Target, a PadR family transcriptional regulator from Prauserella: MEISQLLKGVLDLAVLAVLSEEDGYGYDVLRRLRQAGLDEVGDASVYGTLRRLYKAGLLASYVVASEEGPHRKYYSVNEQGRARLAESAKTWQTFATTMNSLLGDAR

Starting binder, a minibinder of 85 residues: SGLSEEEIERIIRELAREDARDAEAMMDGLQEGMRGEPNNEAARREKRRLYRELKRLLRKLRRARNIREMRRALEELTDYMDENF

Structure prediction before any mutation:
């Protein structure tokens, strides 16, 4: 089973976690997810996730002008997004502990 | 409904501006991604396909001549983003 299949259930959490460390724009978030080891995550999935999280009220956005390229829409995690990240991280930890117990060290 | 025709139009125009910004942000990211992976033709082709369709739908939204056309173009853009992103 590939990591990308596991990611389907938790991409929202991963994007929130990346943005909680530093604001970012779409391609930047994609790059940081890949640097963290999620190499198979696609552009469309990340950009769609950002849009959904923004529309759900978990992100704020702002525009940064650039003299050398297009202006960028940056995302930041707002208070609701940080609360959701904290809650989802606890849920993930419980799930991961349960799965590790069920699987042993069979990795 | 309880909303005037003018209020409905204002809401549609606000939604159109927001979706246009989303589409532009997606197009920007796709374009950056194409530059970042110059030798992966399959990945570049997929990004270009998404970029071209967003551009077409965004242009259609911006060229709407009345609220009925705008509502329809907005729905098409929203559906495309929801289904492909």
């Amino acid at each position: 089973m590939e990591i990308s299949q596991l990611l389907k259930g938790v991409l929202d959490l991963a994007v929130l976690a990346v943005l909680s460390e530093e604001d970012g724009y779409g391609y930047d978030v994609l790059r940081r997810l890949r640097q963290a080891g999620l190499d198979e995550v696609g552009d469309a999935s990340v950009y769609g996730t950002l849009r959904r999280l923004y529309k759900a009220g978990l992100l704020a956005s702002y525009v940064v002008a650039s003299e050398e390229g297009p202006h960028r829409k940056y995302y930041s995690v707002n208070e609701q997004g940080r609360a959701r990240l904290a809650e989802s991280a606890k849920t993930w930890q419980t799930f991961a502990t349960t799965m590790n117990s069920l699987l042993g060290d069979a990795r | 409904s309880g909303l005037s025709e003018e209020e409905i139009e204002r809401i549609i125009r606000e939604l159109a501006r927001e979706d246009a910004r989303d589409a532009e942000a997606m197009m920007d990211g796709l374009q950056e991604g194409m530059r970042g992976e110059p030798n992966n033709e399959a990945a570049r082709r997929e990004k270009r396909r998404l970029y071209r369709e967003l551009k077409r739908l965004l242009r259609k939204l911006r060229r709407a001549r009345n609220i009925r056309e705008m509502r329809r173009a907005l729905e098409e853009l929203t559906d495309y983003m929801d289904e492909n992103f």

The site on the target combines helical residues (Y27, L30, R34, D43, A44, Y47, G48, R51 and K55), strand residues (R72, K73 and Y75) and Y25 in a loop. The binder meets it mostly through helix 1, with further contacts from helices 2 and 3 and its loops. All structures and binding outcomes here are computed, and none has been measured. Each mutant is compared with the baseline, the best design up to that point.

F85Y adds a hydroxyl to the binder's C-terminal residue, which rests against target A44 and Y47 and forms a backbone hydrogen bond to R52. Following this swap, the complex is predicted to show severely impaired binding. The mutant has no reliable placement on the target, so its contacts cannot be read. The hydroxyl may find neither room nor a partner in this spot.

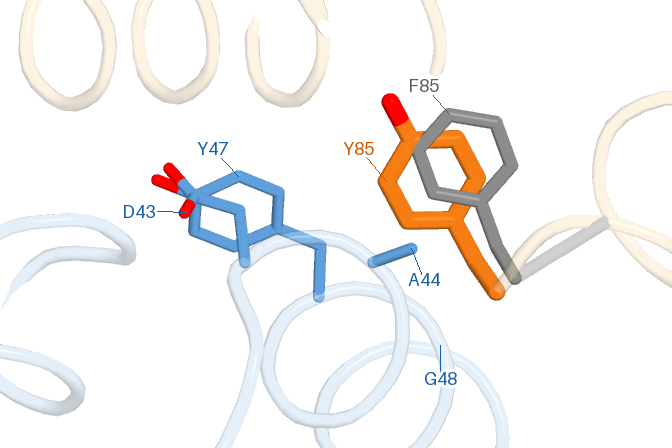
F85Y overlaid on the baseline's pose near target D43, A44, Y47 and G48, with the old side chain gray, the new one orange and target residues blue. Only one of the repeated predictions is pictured each time, with dashes for its possible hydrogen bonds; the text goes by what most predictions agree on, which may be fewer bonds.

R21E reverses a charge on binder helix 1, where the arginine has no lasting contact with the target. The binder is computed to be tighter than the baseline. E21 forms a salt bridge with target K73, and an acid probably suits this basic neighborhood better than another positive charge does. R21E becomes the baseline.

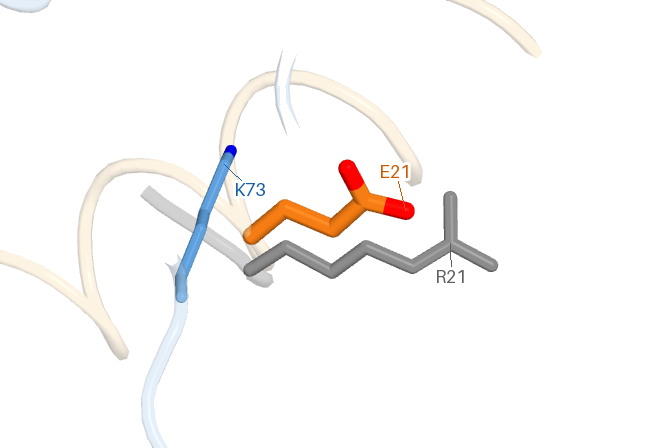
R21E beside target K73.

T78S removes a methyl group from a threonine on binder helix 3 that only grazes target R51. The swap has essentially no effect on predicted binding. S78 makes a hydrogen bond to R51, but that arginine already pairs with several binder acids, so another polar partner may add little. The baseline keeps T78.

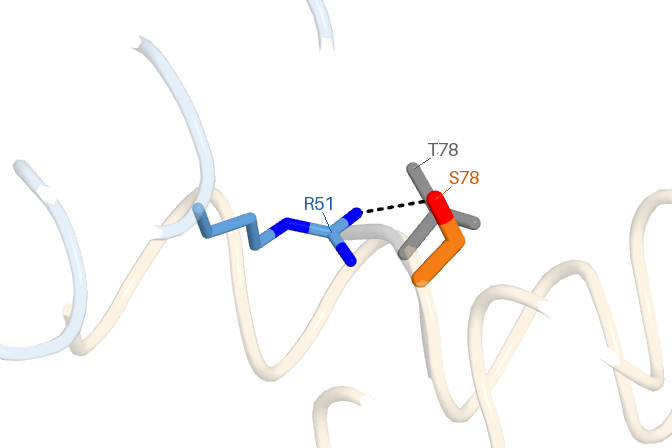
T78S beside target R51.

A25K puts a long, positive side chain on binder helix 1, in place of an alanine that lies against target K73. With it, the modelled complex shows greatly impaired binding, and no dependable pose emerges. The lysine probably crowds a close contact while also bringing like charges together.

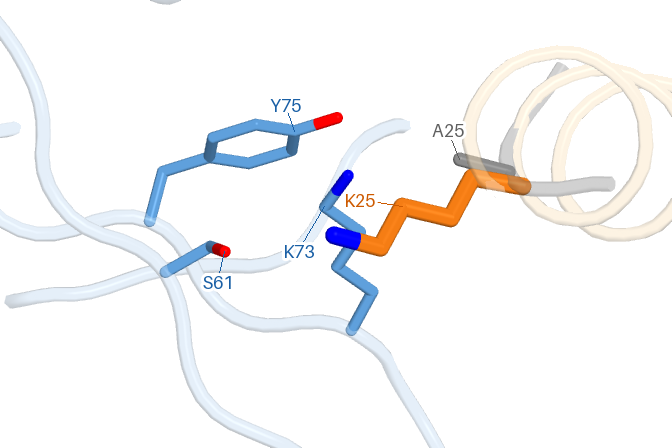
A25K overlaid on the baseline's pose near target S61, K73 and Y75.

E32W replaces a helix 1 glutamate that hydrogen-bonds to target Y25, leans on Y27 and forms a salt bridge with R72. This binder is expected to be looser than the baseline. W32 lies against both Y27 and R72, but the hydrogen bond and salt bridge are gone. The ring's packing apparently does not repay their loss.

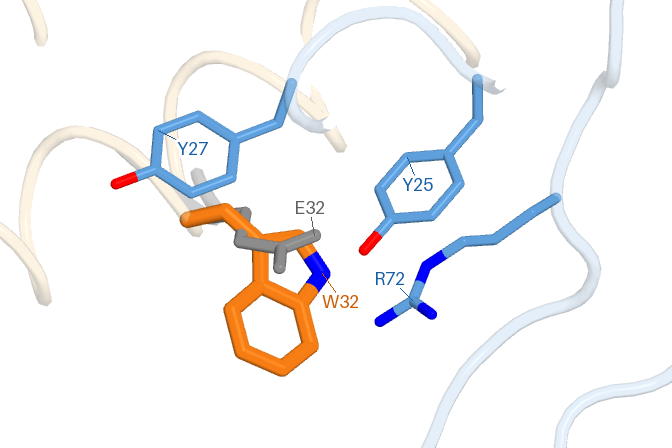
E32W among target Y25, Y27 and R72.

G33I adds a branched side chain to binder helix 1, where glycine just brushes target Y27 and D43. The swap is predicted to weaken binding. I33 does pack against target Y27, L30 and D43. However, binder D28 loses its salt bridge with R72, and binder G29 and L30 lose their hold on target Y47. The added bulk seems to wedge the helix away from its existing partners.

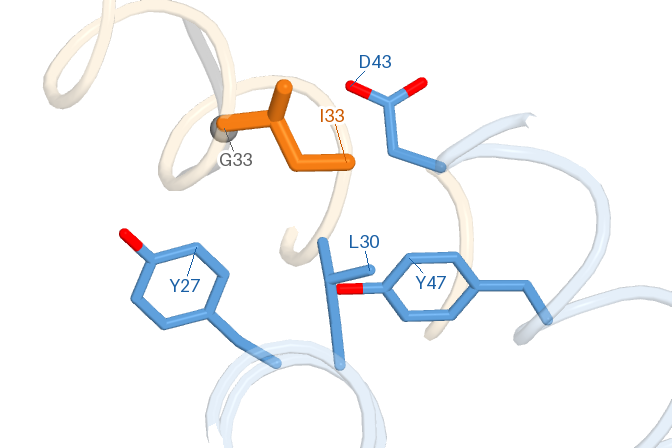
G33I among target Y27, L30, D43 and Y47.

D22W exchanges an acid for a large aromatic on binder helix 1. The aspartate sits against target R51 and forms salt bridges with R51 and K73. Following the swap, computed binding is badly impaired. W22 reaches target L50, R51, Y54 and Y75, but it cannot form salt bridges, and the same contacts of binder D28, G29 and L30 disappear as with G33I. Lost charge pairing and a disturbed helix probably both contribute. The baseline is still R21E.

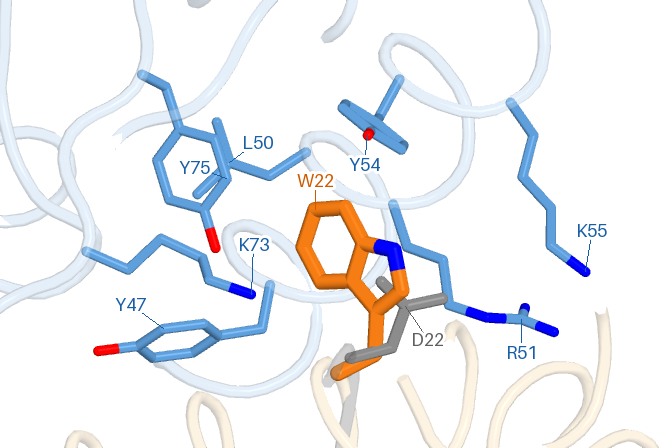
D22W among target Y47, L50, R51, Y54, K55, K73 and Y75.

E32R+F85L changes two separate parts of the binder. E32 engages target Y25, Y27 and R72, while F85 rests on A44 and Y47. The mutant is predicted to be far looser than the baseline, and it cannot be placed with confidence. An arginine could repel target R72, and leucine lacks the flat ring that meets Y47. Since the swaps arrive together, neither can be assigned the loss.

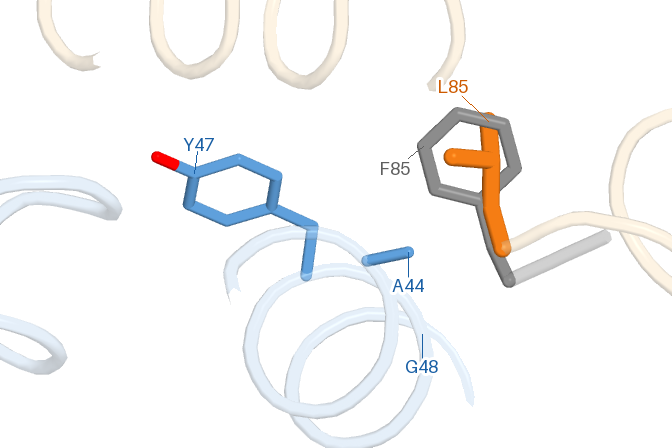
F85L, one swap of the pair, overlaid on the baseline's pose near target A44, Y47 and G48.

G36F+R44F introduces two phenylalanines. Binder G36, at the end of helix 1, makes only glancing contact with target Y27, and binder R44, on helix 2, has no consistent partner on the target. The pair improves predicted binding. F36 still only skims Y27 and F44 has no stable target contact, but binder E37 now packs against Y27 and hydrogen-bonds to it. The benefit may be indirect, through the positioning of the loop that carries E37, and it cannot be credited to either swap alone. Both join R21E in the baseline.

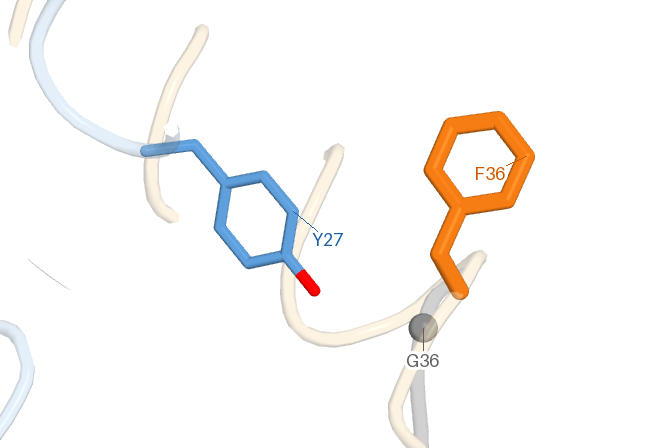
G36F, one swap of the pair, beside target Y27.

K47Y replaces a lysine on binder helix 2 that lies along target D43 and forms a salt bridge with it. After this change, the complex is expected to show much weaker binding, with no trustworthy pose. Tyrosine removes the positive charge and puts a stiff ring in place of a flexible chain, which plausibly leaves D43 poorly matched.

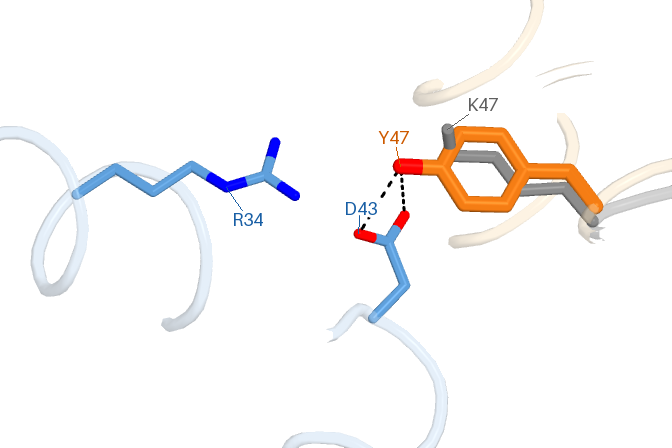
Binder K47Y near target R34 and D43.

F85P puts proline at the binder's C-terminus, where phenylalanine contacts target A44 and Y47 and its backbone bonds to R52. This binder is modelled as much looser than the baseline, and its position on the target is uncertain. Proline gives up the aromatic surface and constrains the backbone. Taken with F85Y, this suggests a spot closely fitted to a plain phenyl ring.

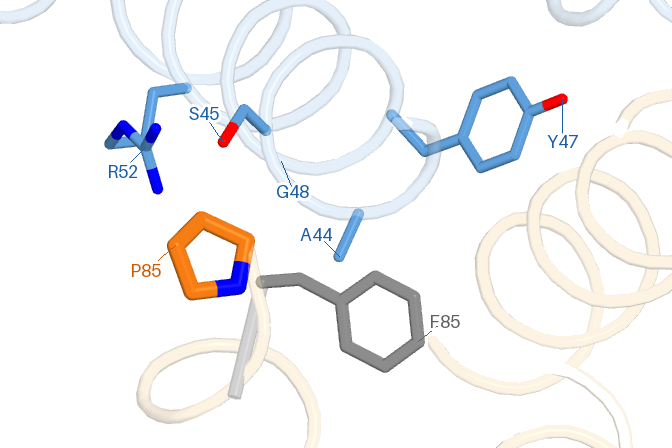
F85P overlaid on the baseline's pose near target A44, S45, Y47, G48 and R52.

G29F adds a ring to binder helix 1, at a glycine whose backbone hydrogen-bonds to target Y47. The swap sharply weakens predicted binding and leaves no convincing model of the complex. Having no side chain probably lets the helix come close enough for that bond, and phenylalanine would obstruct the approach.

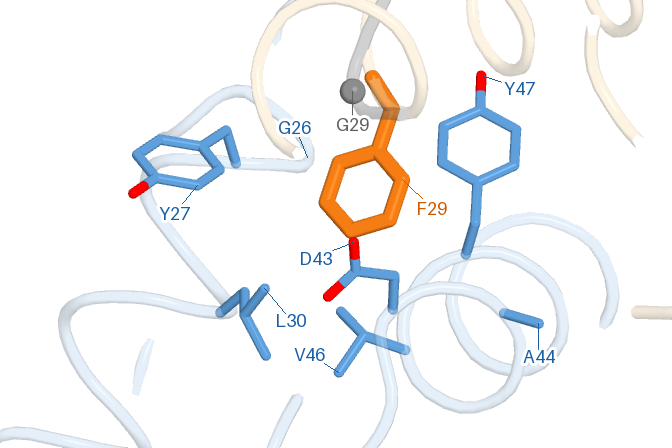
G29F among target G26, Y27, L30, D43, A44, V46 and Y47.

D19S+D22N neutralizes two acids on binder helix 1. D19 forms salt bridges with target R51 and K55, while D22 lies against R51 and pairs with R51 and K73. Following these swaps, the complex shows heavily impaired binding in the prediction. S19 has no lasting contact, N22 only grazes G48 and R51, and the binder shifts. Its E18 now pairs with R51 and K55, and its E21 moves from K73 to R51, while A25 comes off K73 and M26 off Y47. The basic patch appears to recruit substitute acids at the expense of the original fit, though the share of each swap is unknown.

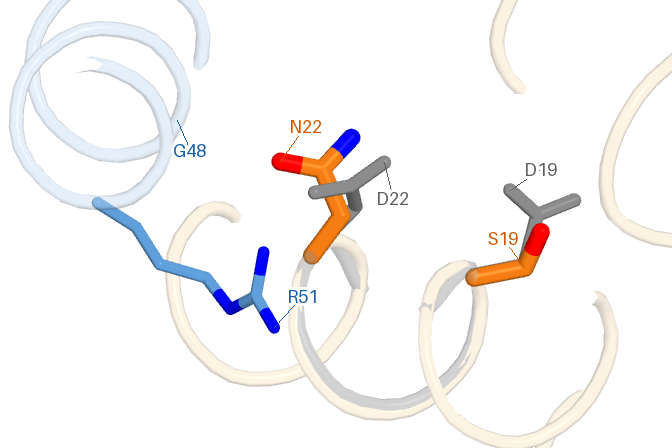
D19S+D22N near target G48 and R51, with the earlier binder overlaid on the new pose.

E37D shortens a binder loop residue that packs against target Y27, hydrogen-bonds to it and forms a salt bridge with R34. The mutant is computed to bind about as well as the baseline. D37 keeps all of these interactions, although it also lies near the like charge of target D43. Either length of acid seems able to serve here, and E37 stays.

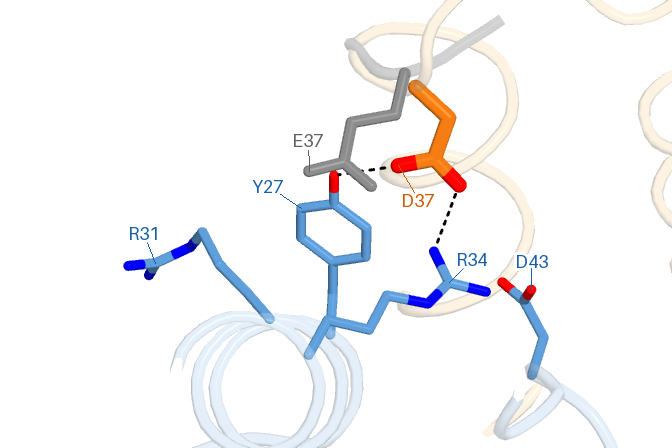
E37D among target Y27, R31, R34 and D43.

E37L replaces that same glutamate, the partner of target Y27 and R34, with a nonpolar side chain of similar size. The swap is predicted to weaken binding greatly, and the mutant finds no well-defined pose. Leucine can supply neither the hydrogen bond nor the salt bridge. Set beside E37D, this suggests that the carboxylate matters more than the exact length.

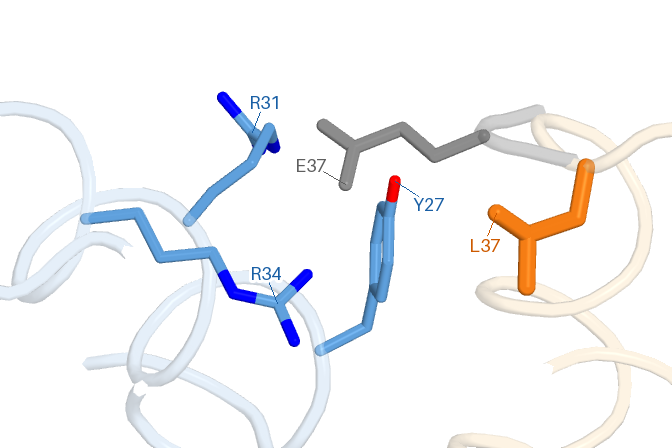
E37L overlaid on the baseline's pose near target Y27, R31 and R34.

K47R exchanges one base for another on binder helix 2, where the lysine packs and pairs with target D43. With this swap, the complex is predicted to show improved binding. R47 keeps both interactions despite lying near the positive charge of target R34, and binder L30 gains contact with D43. Arginine retains the charge that tyrosine lacks, and its broader tip may seat this region better. K47R joins the baseline.

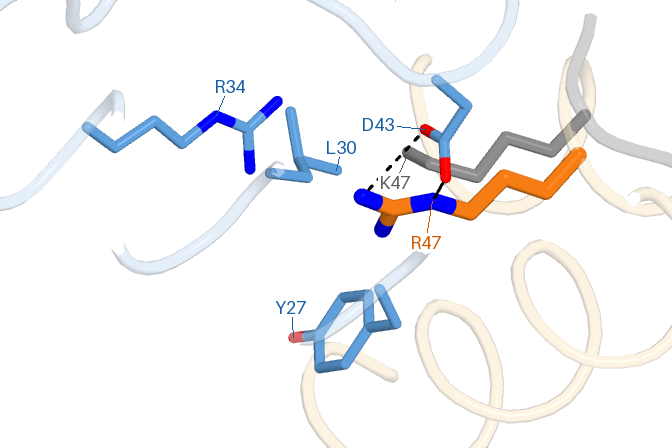
Binder K47R among target Y27, L30, R34 and D43.

The best design overall is R21E+G36F+R44F+K47R. It is predicted to bind far better than the starting binder, and its interface is modelled with confidence.

Final binder: SGLSEEEIERIIRELAREDAEDAEAMMDGLQEGMRFEPNNEAAFRERRRLYRELKRLLRKLRRARNIREMRRALEELTDYMDENF

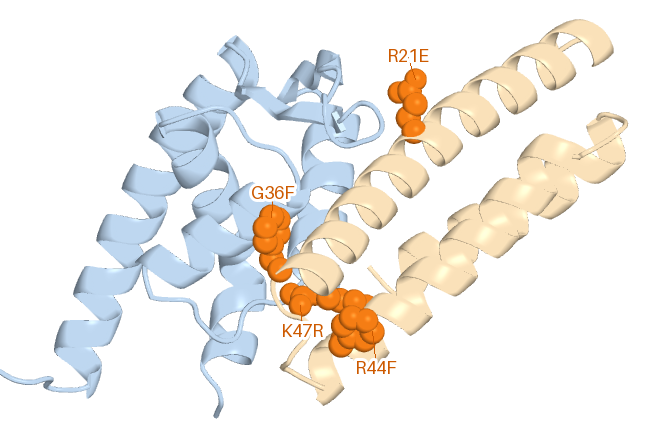
The whole final complex, with the target pale blue, the binder pale orange and the side chains that differ from the start as orange spheres.

The predictions favor a binder that presents acids to this target's basic residues. In the final model, binder D19, D22 and D82 pair with R51, D22 also with K55, D28 and E32 with R72, and E37 with R34. Glutamate or aspartate serves at binder position 37. Glutamate is also preferred to arginine at position 21, although its bridge to K73 does not persist in the final model. Target D43 calls for the opposite charge at binder position 47, with arginine ahead of lysine.

Packing centers on target Y47, met by binder M26, L30 and F85, and on Y27, met by E32, F36 and E37. Binder M26 and M81 also lie against R51. The predictions favor phenylalanine at position 85, and phenylalanines at 36 and 44 as a pair. They also favor keeping binder A25, G29 and G33 small, where helix 1 runs close to the target. The changes to avoid are bulk at those three positions, tyrosine or proline at the C-terminus, and trading charge pairs for nonpolar contact, even when the new side chain touches more of the target.